Designing a minibinder against protein-disulfide reductase

The target was protein-disulfide reductase from Rhabditida, possibly a single domain of it: MSELLAGVKLMDQDLEPVDPEVLKGKVVGLYFSAGWCPPCRQFTPKLKRFYEEIKKTHPEFEVIFVSRDKESQDLNEYFAEHMGSWLAIPFGEPKIQELLAQYEVKTIPSMRIIKPNGDVVVQDARTEIQEKGSDPEALWEEWLAFYE

The starting binder was: QYDYYDLENEEEKRQFVEDIVYMLNYLIRYVSPEELDEVEKTQIAFYREYRDEVLEYMRENGLYEKLEKIEKLLQ

Backbone model:
């Protein structure tokens, strides 16, 4: 589990709290997104399909939604209604801004695949999923080569 | 970054402009141009090239209330 994610508040799609210890041993994708963002709304279903396929054979894959939405209701609605069965950081948590700063996120949608220590394994997972996500296992194997 | 639309296709270009208008209307509810953060500024900057299309769409569809604010934001 990343040191930057230690003690992070998490919720599932039912907006129920999730213990961050569930991230231990996981390959984590940080998904920076917002419901107001047109390309985010286009990409999210692609990510959802990729996630669902990968989870069938790789339960160690997890995604955390890091929101740029302007209100709690907007975050919760976008997450619950449009995203896959992954996790989110609740609205208002200071960790949201910390992650944006740490990973120097300038645009959304953006996605990073990170090691347990917080180092980036895949810098531009959004583009890779969009271009290669139709063969999820092949893309996953590429990512595992970096995760040594 | 914004290659989800085929802008040679007239229908997709119309949808692209509508999506820009939606995004701008949302953001101006919460921030003035001076209060935009770096991500918001970057997203808006990508769309300045389409300023004329956005404004024409708004005029054609009777969206006059926020026209001046969005025109200023896209300067």
């Amino acid at each position: 589990m990343s040191e930057l994610l230690a003690g992070v508040k998490l919720m599932d799609q039912d907006l129920e709290p999730v213990d961050p210890e569930v991230l231990k041993g996981k390959v984590v994708g940080l998904y920076f997104s917002a419901g107001w963002c047109p390309p985010c709304r286009q990409f999210t279903p692609k990510l959802k399909r990729f996630y669902e396929e990968i989870k069938k054979t790789h339960p160690e894959f997890e995604v955390i939604f890091v929101s740029r939405d302007k209100e709690s209701q907007d975050l919760n609605e976008y997450f619950a209604e449009h995203m896959g069965s992954w996790l989110a950081i609740p609205f208002g948590e200071p960790k949201i801004q910390e992650l944006l700063a740490q990973y120097e996120v300038k645009t959304i949608p953006s996605m990073r695949i990170i090691k347990p220590n917080g180092d980036v394994v895949v810098q531009d997972a959004r583009t890779e999923i969009q271009e290669k996500g139709s063969d999820p296992e092949a893309l996953w194997e590429e990512w595992l080569a970096f995760y040594e | 970054q914004y290659d989800y639309y085929d802008l040679e296709n007239e229908e997709e270009k119309r949808q692209f402009v509508e999506d820009i208008v939606y995004m701008l209307n949302y953001l101006i509810r919460y921030v003035s141009p001076e209060e935009l953060d770096e991500v918001e500024k970057t997203q808006i900057a990508f769309y300045r090239e389409y300023r004329d299309e956005v404004l024409e769409y708004m005029r054609e569809n009777g969206l006059y209330e926020k026209l001046e604010k969005i025109e200023k934001l896209l300067q």

All structures and outcomes here were computed predictions, not measurements.

The first variant swapped binder tyrosine 2 to arginine, tyrosine 30 to phenylalanine and aspartate 37 to serine, and its predicted engagement with the target was impaired. Phe30 still lay against target Lys70 and Glu71 but lacked the hydroxyl that had bonded to Glu71. Ser37 replaced a salt bridge to target Arg68 with a hydrogen bond. Either loss may have mattered, while position 2 made no lasting contact. The starting design remained the incumbent.

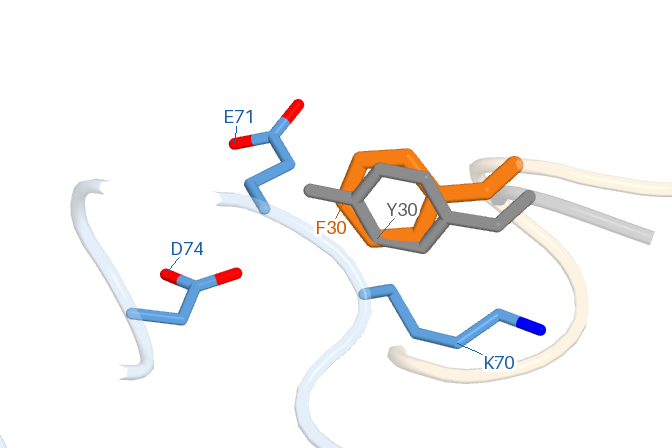
Binder tyrosine 30 to phenylalanine, with the old side chain gray, the new one orange, and target Lys70, Glu71 and Asp74 blue. Here and below, any dashes link polar atoms that lie close in one sampled model; the description keeps to bonds found in a majority of the models.

When glutamine 1 went to asparagine, tyrosine 4 to histidine and valine 39 to tyrosine, binding was expected to be far poorer. Binder Tyr4 had touched target Pro39, Phe43 and their neighbors, and Val39 had met target Lys106 and Ile108. A bulky tyrosine at 39 may not have fitted, but the variant could not be placed reliably, leaving the cause open.

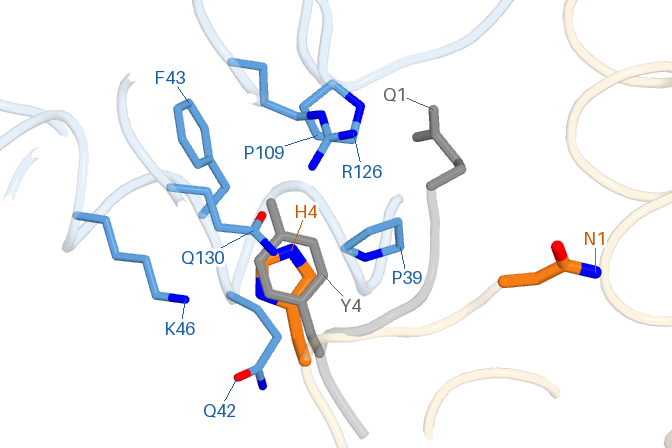
Binder tyrosine 4 to histidine and glutamine 1 to asparagine, near target Pro39, Phe43 and Gln130.

What tyrosine 26 to phenylalanine produced, on its own, was much weaker predicted binding. In the binder's first helix, Tyr26 had rested against target Trp36 and hydrogen-bonded to Asp74 and the Lys70 backbone. Removing only its hydroxyl left no dependable binding arrangement, suggesting that those bonds anchored the helix.

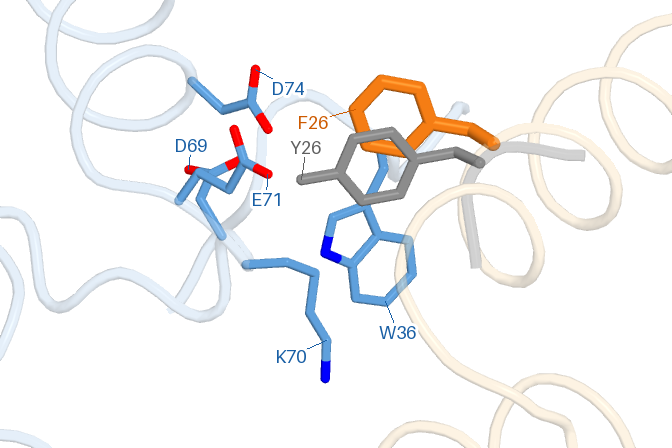
Binder tyrosine 26 to phenylalanine, beside target Trp36, Lys70 and Asp74.

Predicted affinity for the variant with aspartate 19 to glutamate, glutamate 40 to glutamine and threonine 42 to alanine fell steeply, and its placement was uncertain. The original acids had paired with target Arg41 and Lys70 respectively, and Thr42 had touched target Thr107. Neutralizing position 40 was one plausible cause.

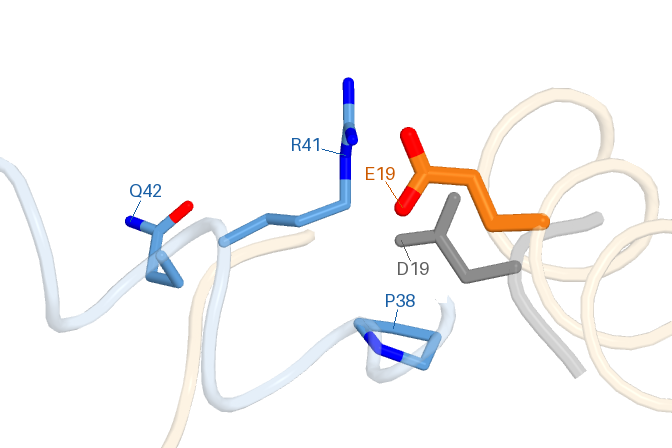
Binder aspartate 19 to glutamate, near target Pro38, Arg41 and Gln42.

When the binder took on tyrosine 2 to glutamate, aspartate 19 to glutamate and tyrosine 22 to leucine, its modelled engagement was preserved. Glu19 kept the salt bridge to target Arg41, so the longer acid alone was unlikely to explain the previous drop. Leu22 gave up the tyrosine's contact with that arginine, while binder Thr42 gained a bond to the target's Lys106 backbone. The incumbent stayed.

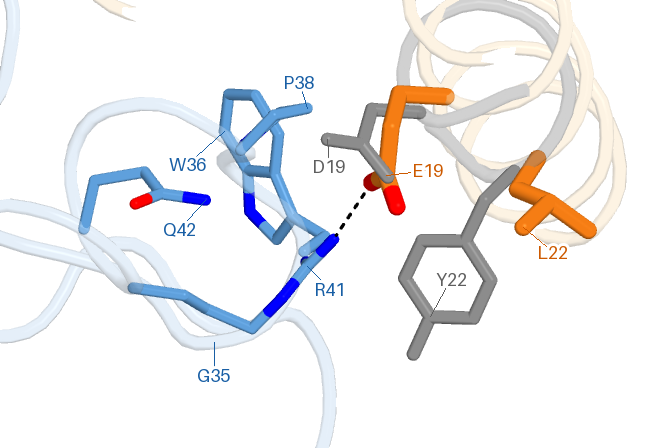
Binder aspartate 19 to glutamate and tyrosine 22 to leucine, near target Pro38 and Arg41.

With aspartate 3 to alanine and tyrosine 4 to arginine, binding was expected to be comparable. Both loop positions lost their hydrogen bonds to target Gln130, and Arg4 merely grazed target Gln42, which binder Tyr5 now engaged. Tyr4 therefore looked dispensable despite its broad contacts, perhaps because its neighbor compensated. Neither swap was kept.

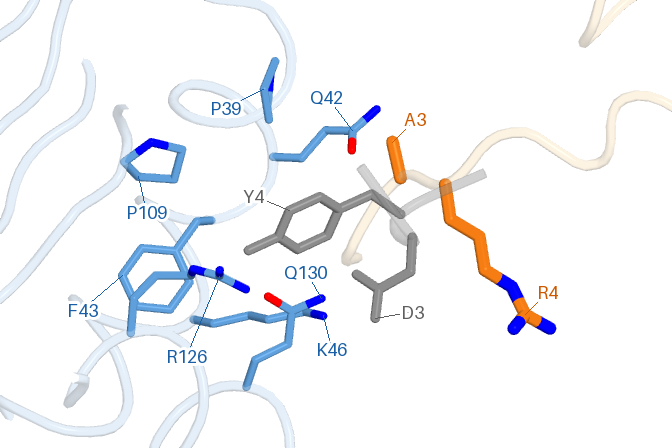
Binder tyrosine 4 to arginine and aspartate 3 to alanine, near target Gln42, Lys46 and Gln130.

Glutamine 1 to isoleucine, tyrosine 30 to phenylalanine and glutamate 40 to lysine together produced far weaker predicted binding, with no trustworthy complex. Binder Glu40 had paired with target Lys70, so a lysine there could have turned attraction into repulsion. The hydroxyl that bonded to target Glu71 was also missing again.

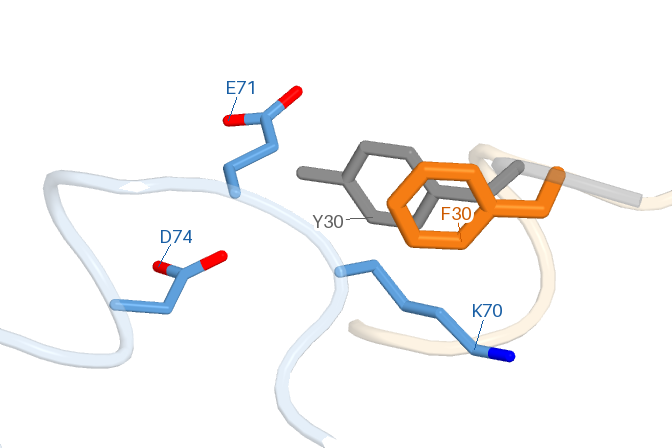
Binder tyrosine 30 to phenylalanine, beside target Lys70 and Glu71.

For tyrosine 4 to isoleucine with tyrosine 26 to glutamate, predicted affinity dropped sharply, and the binder found no clear seat. Since Tyr4 had already proved replaceable, position 26 was the likelier cause. Glutamate removed the ring beside target Trp36 and would have brought negative charge toward target Asp74.

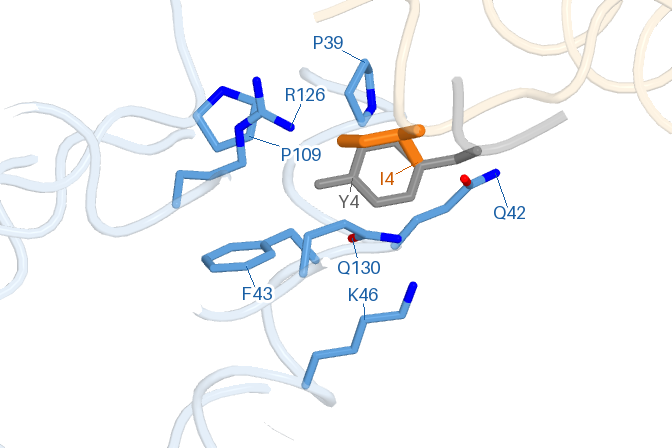
Binder tyrosine 4 to isoleucine, near target Pro39, Phe43 and Lys46.

When the second helix took on valine 39 to isoleucine and threonine 42 to asparagine, predicted engagement was enhanced. The slightly larger Ile39 kept target Lys106 and Ile108 and also reached Arg68 and Val105, apparently filling the site better. Asn42 bonded to the Lys106 backbone, and binder Glu38 gained a salt bridge to the same lysine. Neither swap was tested alone, and both entered the new incumbent.

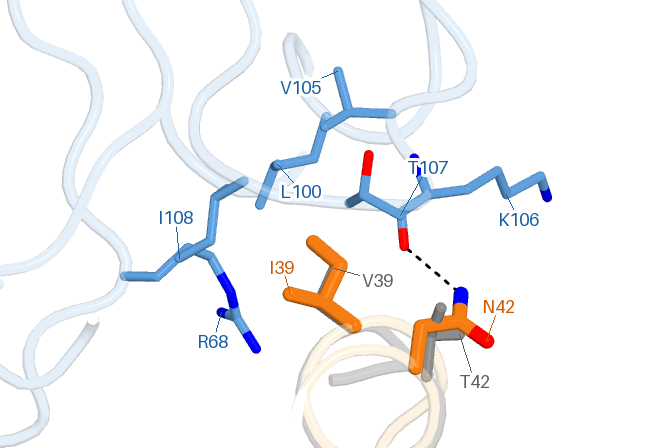
Binder valine 39 to isoleucine and threonine 42 to asparagine, near target Arg68, Val105, Lys106 and Ile108.

Once glutamine 1 to lysine, leucine 27 to isoleucine and tyrosine 30 to isoleucine were made, computed binding was far poorer. Ile27 still met target Trp36, but Ile30 lost both the packing and the hydrogen bond with target Glu71, and Lys1 had no stable partner. Other contacts shifted too, with binder Asp19 losing its salt bridge to target Arg41, so the damage may have been shared.

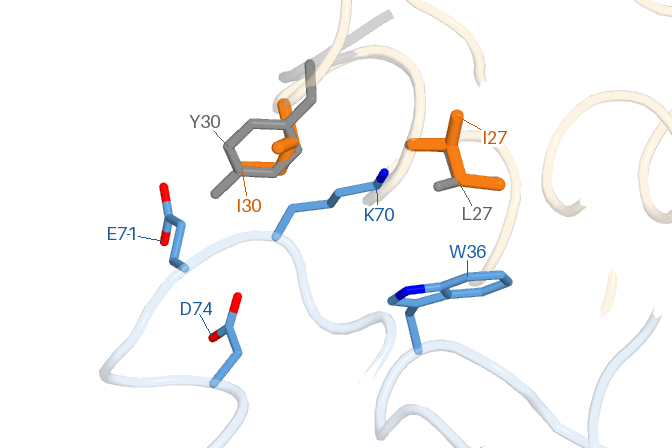
Binder tyrosine 30 to isoleucine and leucine 27 to isoleucine, beside target Trp36, Lys70 and Glu71.

What glutamine 43 to serine produced was tighter predicted binding. The glutamine had touched target Trp36 and Ile108 and bonded to the Ile108 backbone, whereas serine kept only Trp36. Those contacts did not explain the gain, though a smaller side chain may have eased crowding under the second helix. This variant became the incumbent.

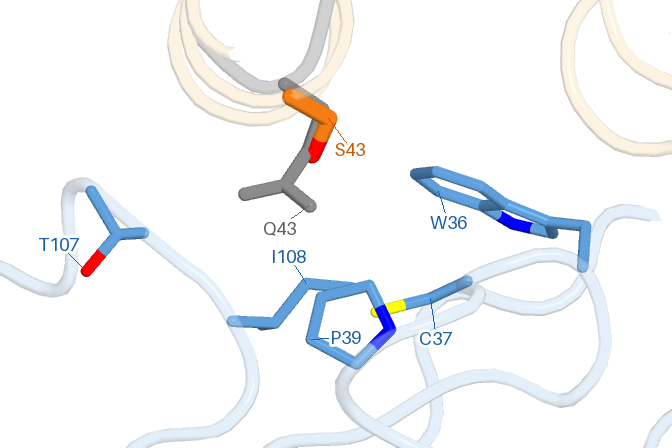
Binder glutamine 43 to serine, beside target Trp36 and Ile108.

Predicted affinity for the variant with tyrosine 4 to glycine, tyrosine 30 to histidine and methionine 58 to tyrosine went up. His30, another polar ring, kept the packing on target Lys70 and the bond to Glu71. Gly4 shed nearly all the tyrosine's contacts, but binder Asp3 now paired with target Lys46, and binder Tyr47 met target Pro38 and Pro39. A more flexible loop may have allowed this, although no swap was isolated. Tyr58, in the third helix, made no persistent target contact. All three were carried forward.

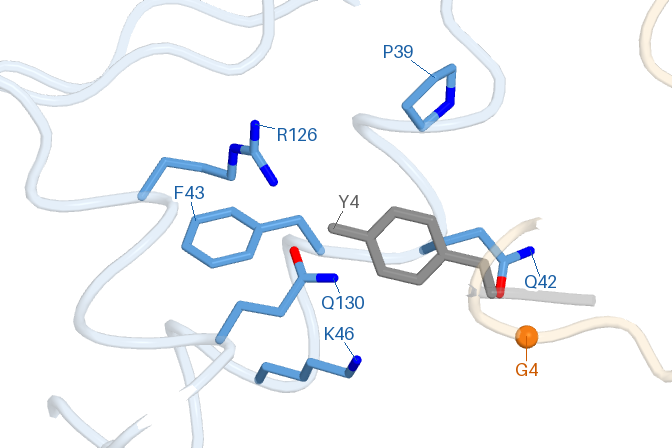
Binder tyrosine 4 to glycine, near target Pro39, Gln42 and Lys46.

When the binder took on aspartate 3 to serine and aspartate 37 to glutamate, its modelled engagement was severely impaired, and its position became uncertain. Ser3 could not keep the salt bridge to target Lys46. Glu37 retained its charge but may have been too long to pair well with target Arg68.

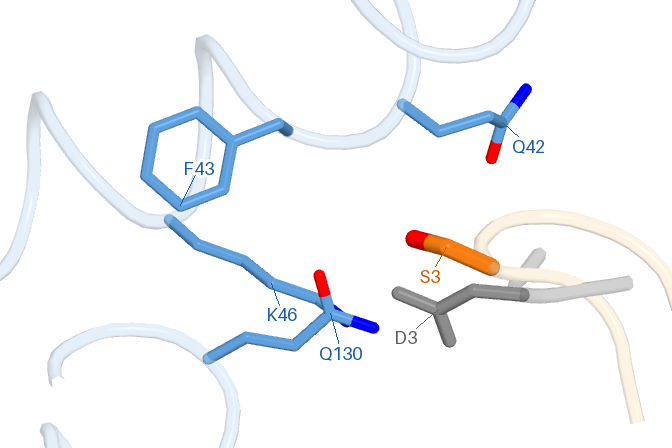
Binder aspartate 3 to serine, laid onto the earlier design's pose, near target Gln42 and Lys46.

With leucine 27 to lysine and glutamate 38 to histidine, binding was expected to be much poorer. No reliable complex emerged, but the old contacts suggested two costs: a charge replaced the hydrophobic leucine against target Trp36, and target Lys106 lost its acidic partner.

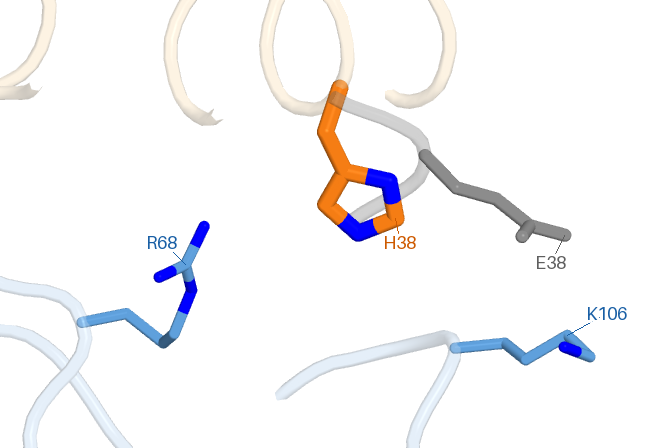
Binder glutamate 38 to histidine, laid onto the earlier design's pose, near target Arg68 and Lys106.

Aspartate 3 to asparagine with methionine 23 to isoleucine produced weaker predicted binding. Neutral Asn3 traded the salt bridge to target Lys46 for a backbone hydrogen bond with target Gln42. Binder Met23 had spanned target Trp36 and Pro38, while the shorter, branched isoleucine reached only Pro38. Either change could have been responsible.

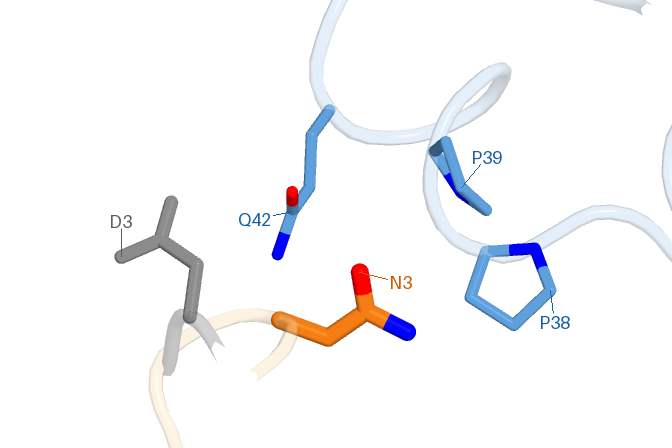
Binder aspartate 3 to asparagine, with the old binder laid onto the new pose, near target Pro38, Pro39 and Gln42.

For tyrosine 22 to glutamate, tyrosine 26 to leucine and leucine 27 to glutamine, predicted affinity fell heavily, with no convincing placement. Binder Tyr22 had only brushed the target, so the other swaps were likelier causes. Leu26 could not supply the bonds to target Lys70 and Asp74, and Gln27 offered target Trp36 a polar amide in place of a hydrocarbon.

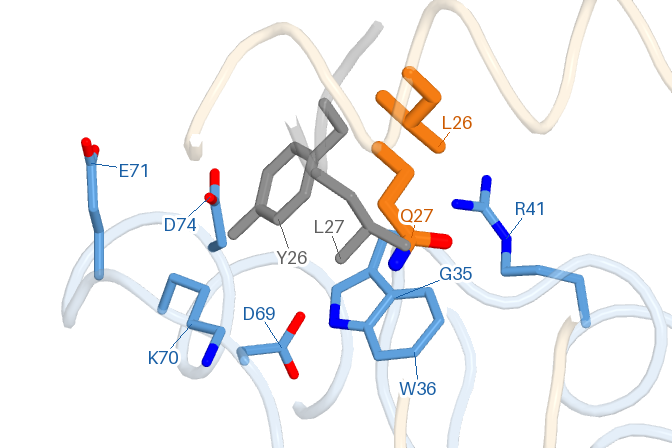
Binder tyrosine 26 to leucine and leucine 27 to glutamine, beside target Trp36, Lys70 and Asp74.

The best design overall carried Gly4, His30, Ile39, Asn42, Ser43 and Tyr58. It was predicted to bind far better than the start, with a confidently modelled interface.

Its sequence was: QYDGYDLENEEEKRQFVEDIVYMLNYLIRHVSPEELDEIEKNSIAFYREYRDEVLEYYRENGLYEKLEKIEKLLQ

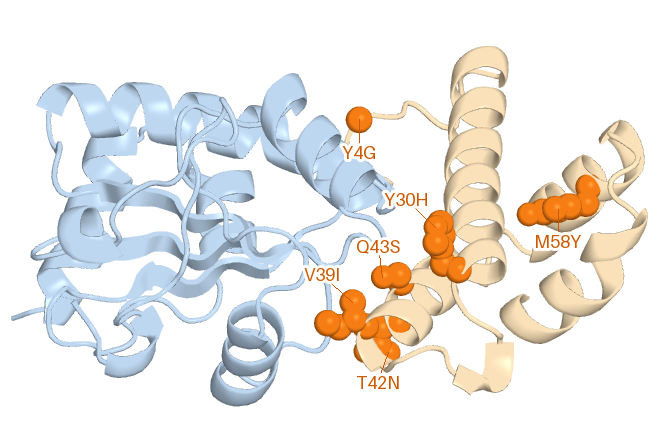
The whole final complex, with the target pale blue, the binder pale orange and the side chains that differ from the start as orange spheres.

So what did this target want? The predictions favored hydrophobic cover for target Trp36, supplied by binder Met23, Tyr26 and Leu27. The clearest single requirement was the Tyr26 hydroxyl, directed at target Asp74 and the Lys70 backbone. At binder position 30 they favored a ring able to bond to target Glu71, either tyrosine or histidine. In the second helix they preferred a small serine at 43, and isoleucine at 39 together with asparagine at 42.

They also favored acids facing the target's basic residues: binder Asp3 for Lys46, Asp37 for Arg68, Glu38 for Lys106 and Glu40 for Lys70, although that evidence came from combined swaps. The changes to avoid were replacing Tyr26 and, less certainly, disturbing those acids or putting a polar side chain at 27. Binder Tyr4 and Gln43, for all their contacts, could be given up while predicted binding improved.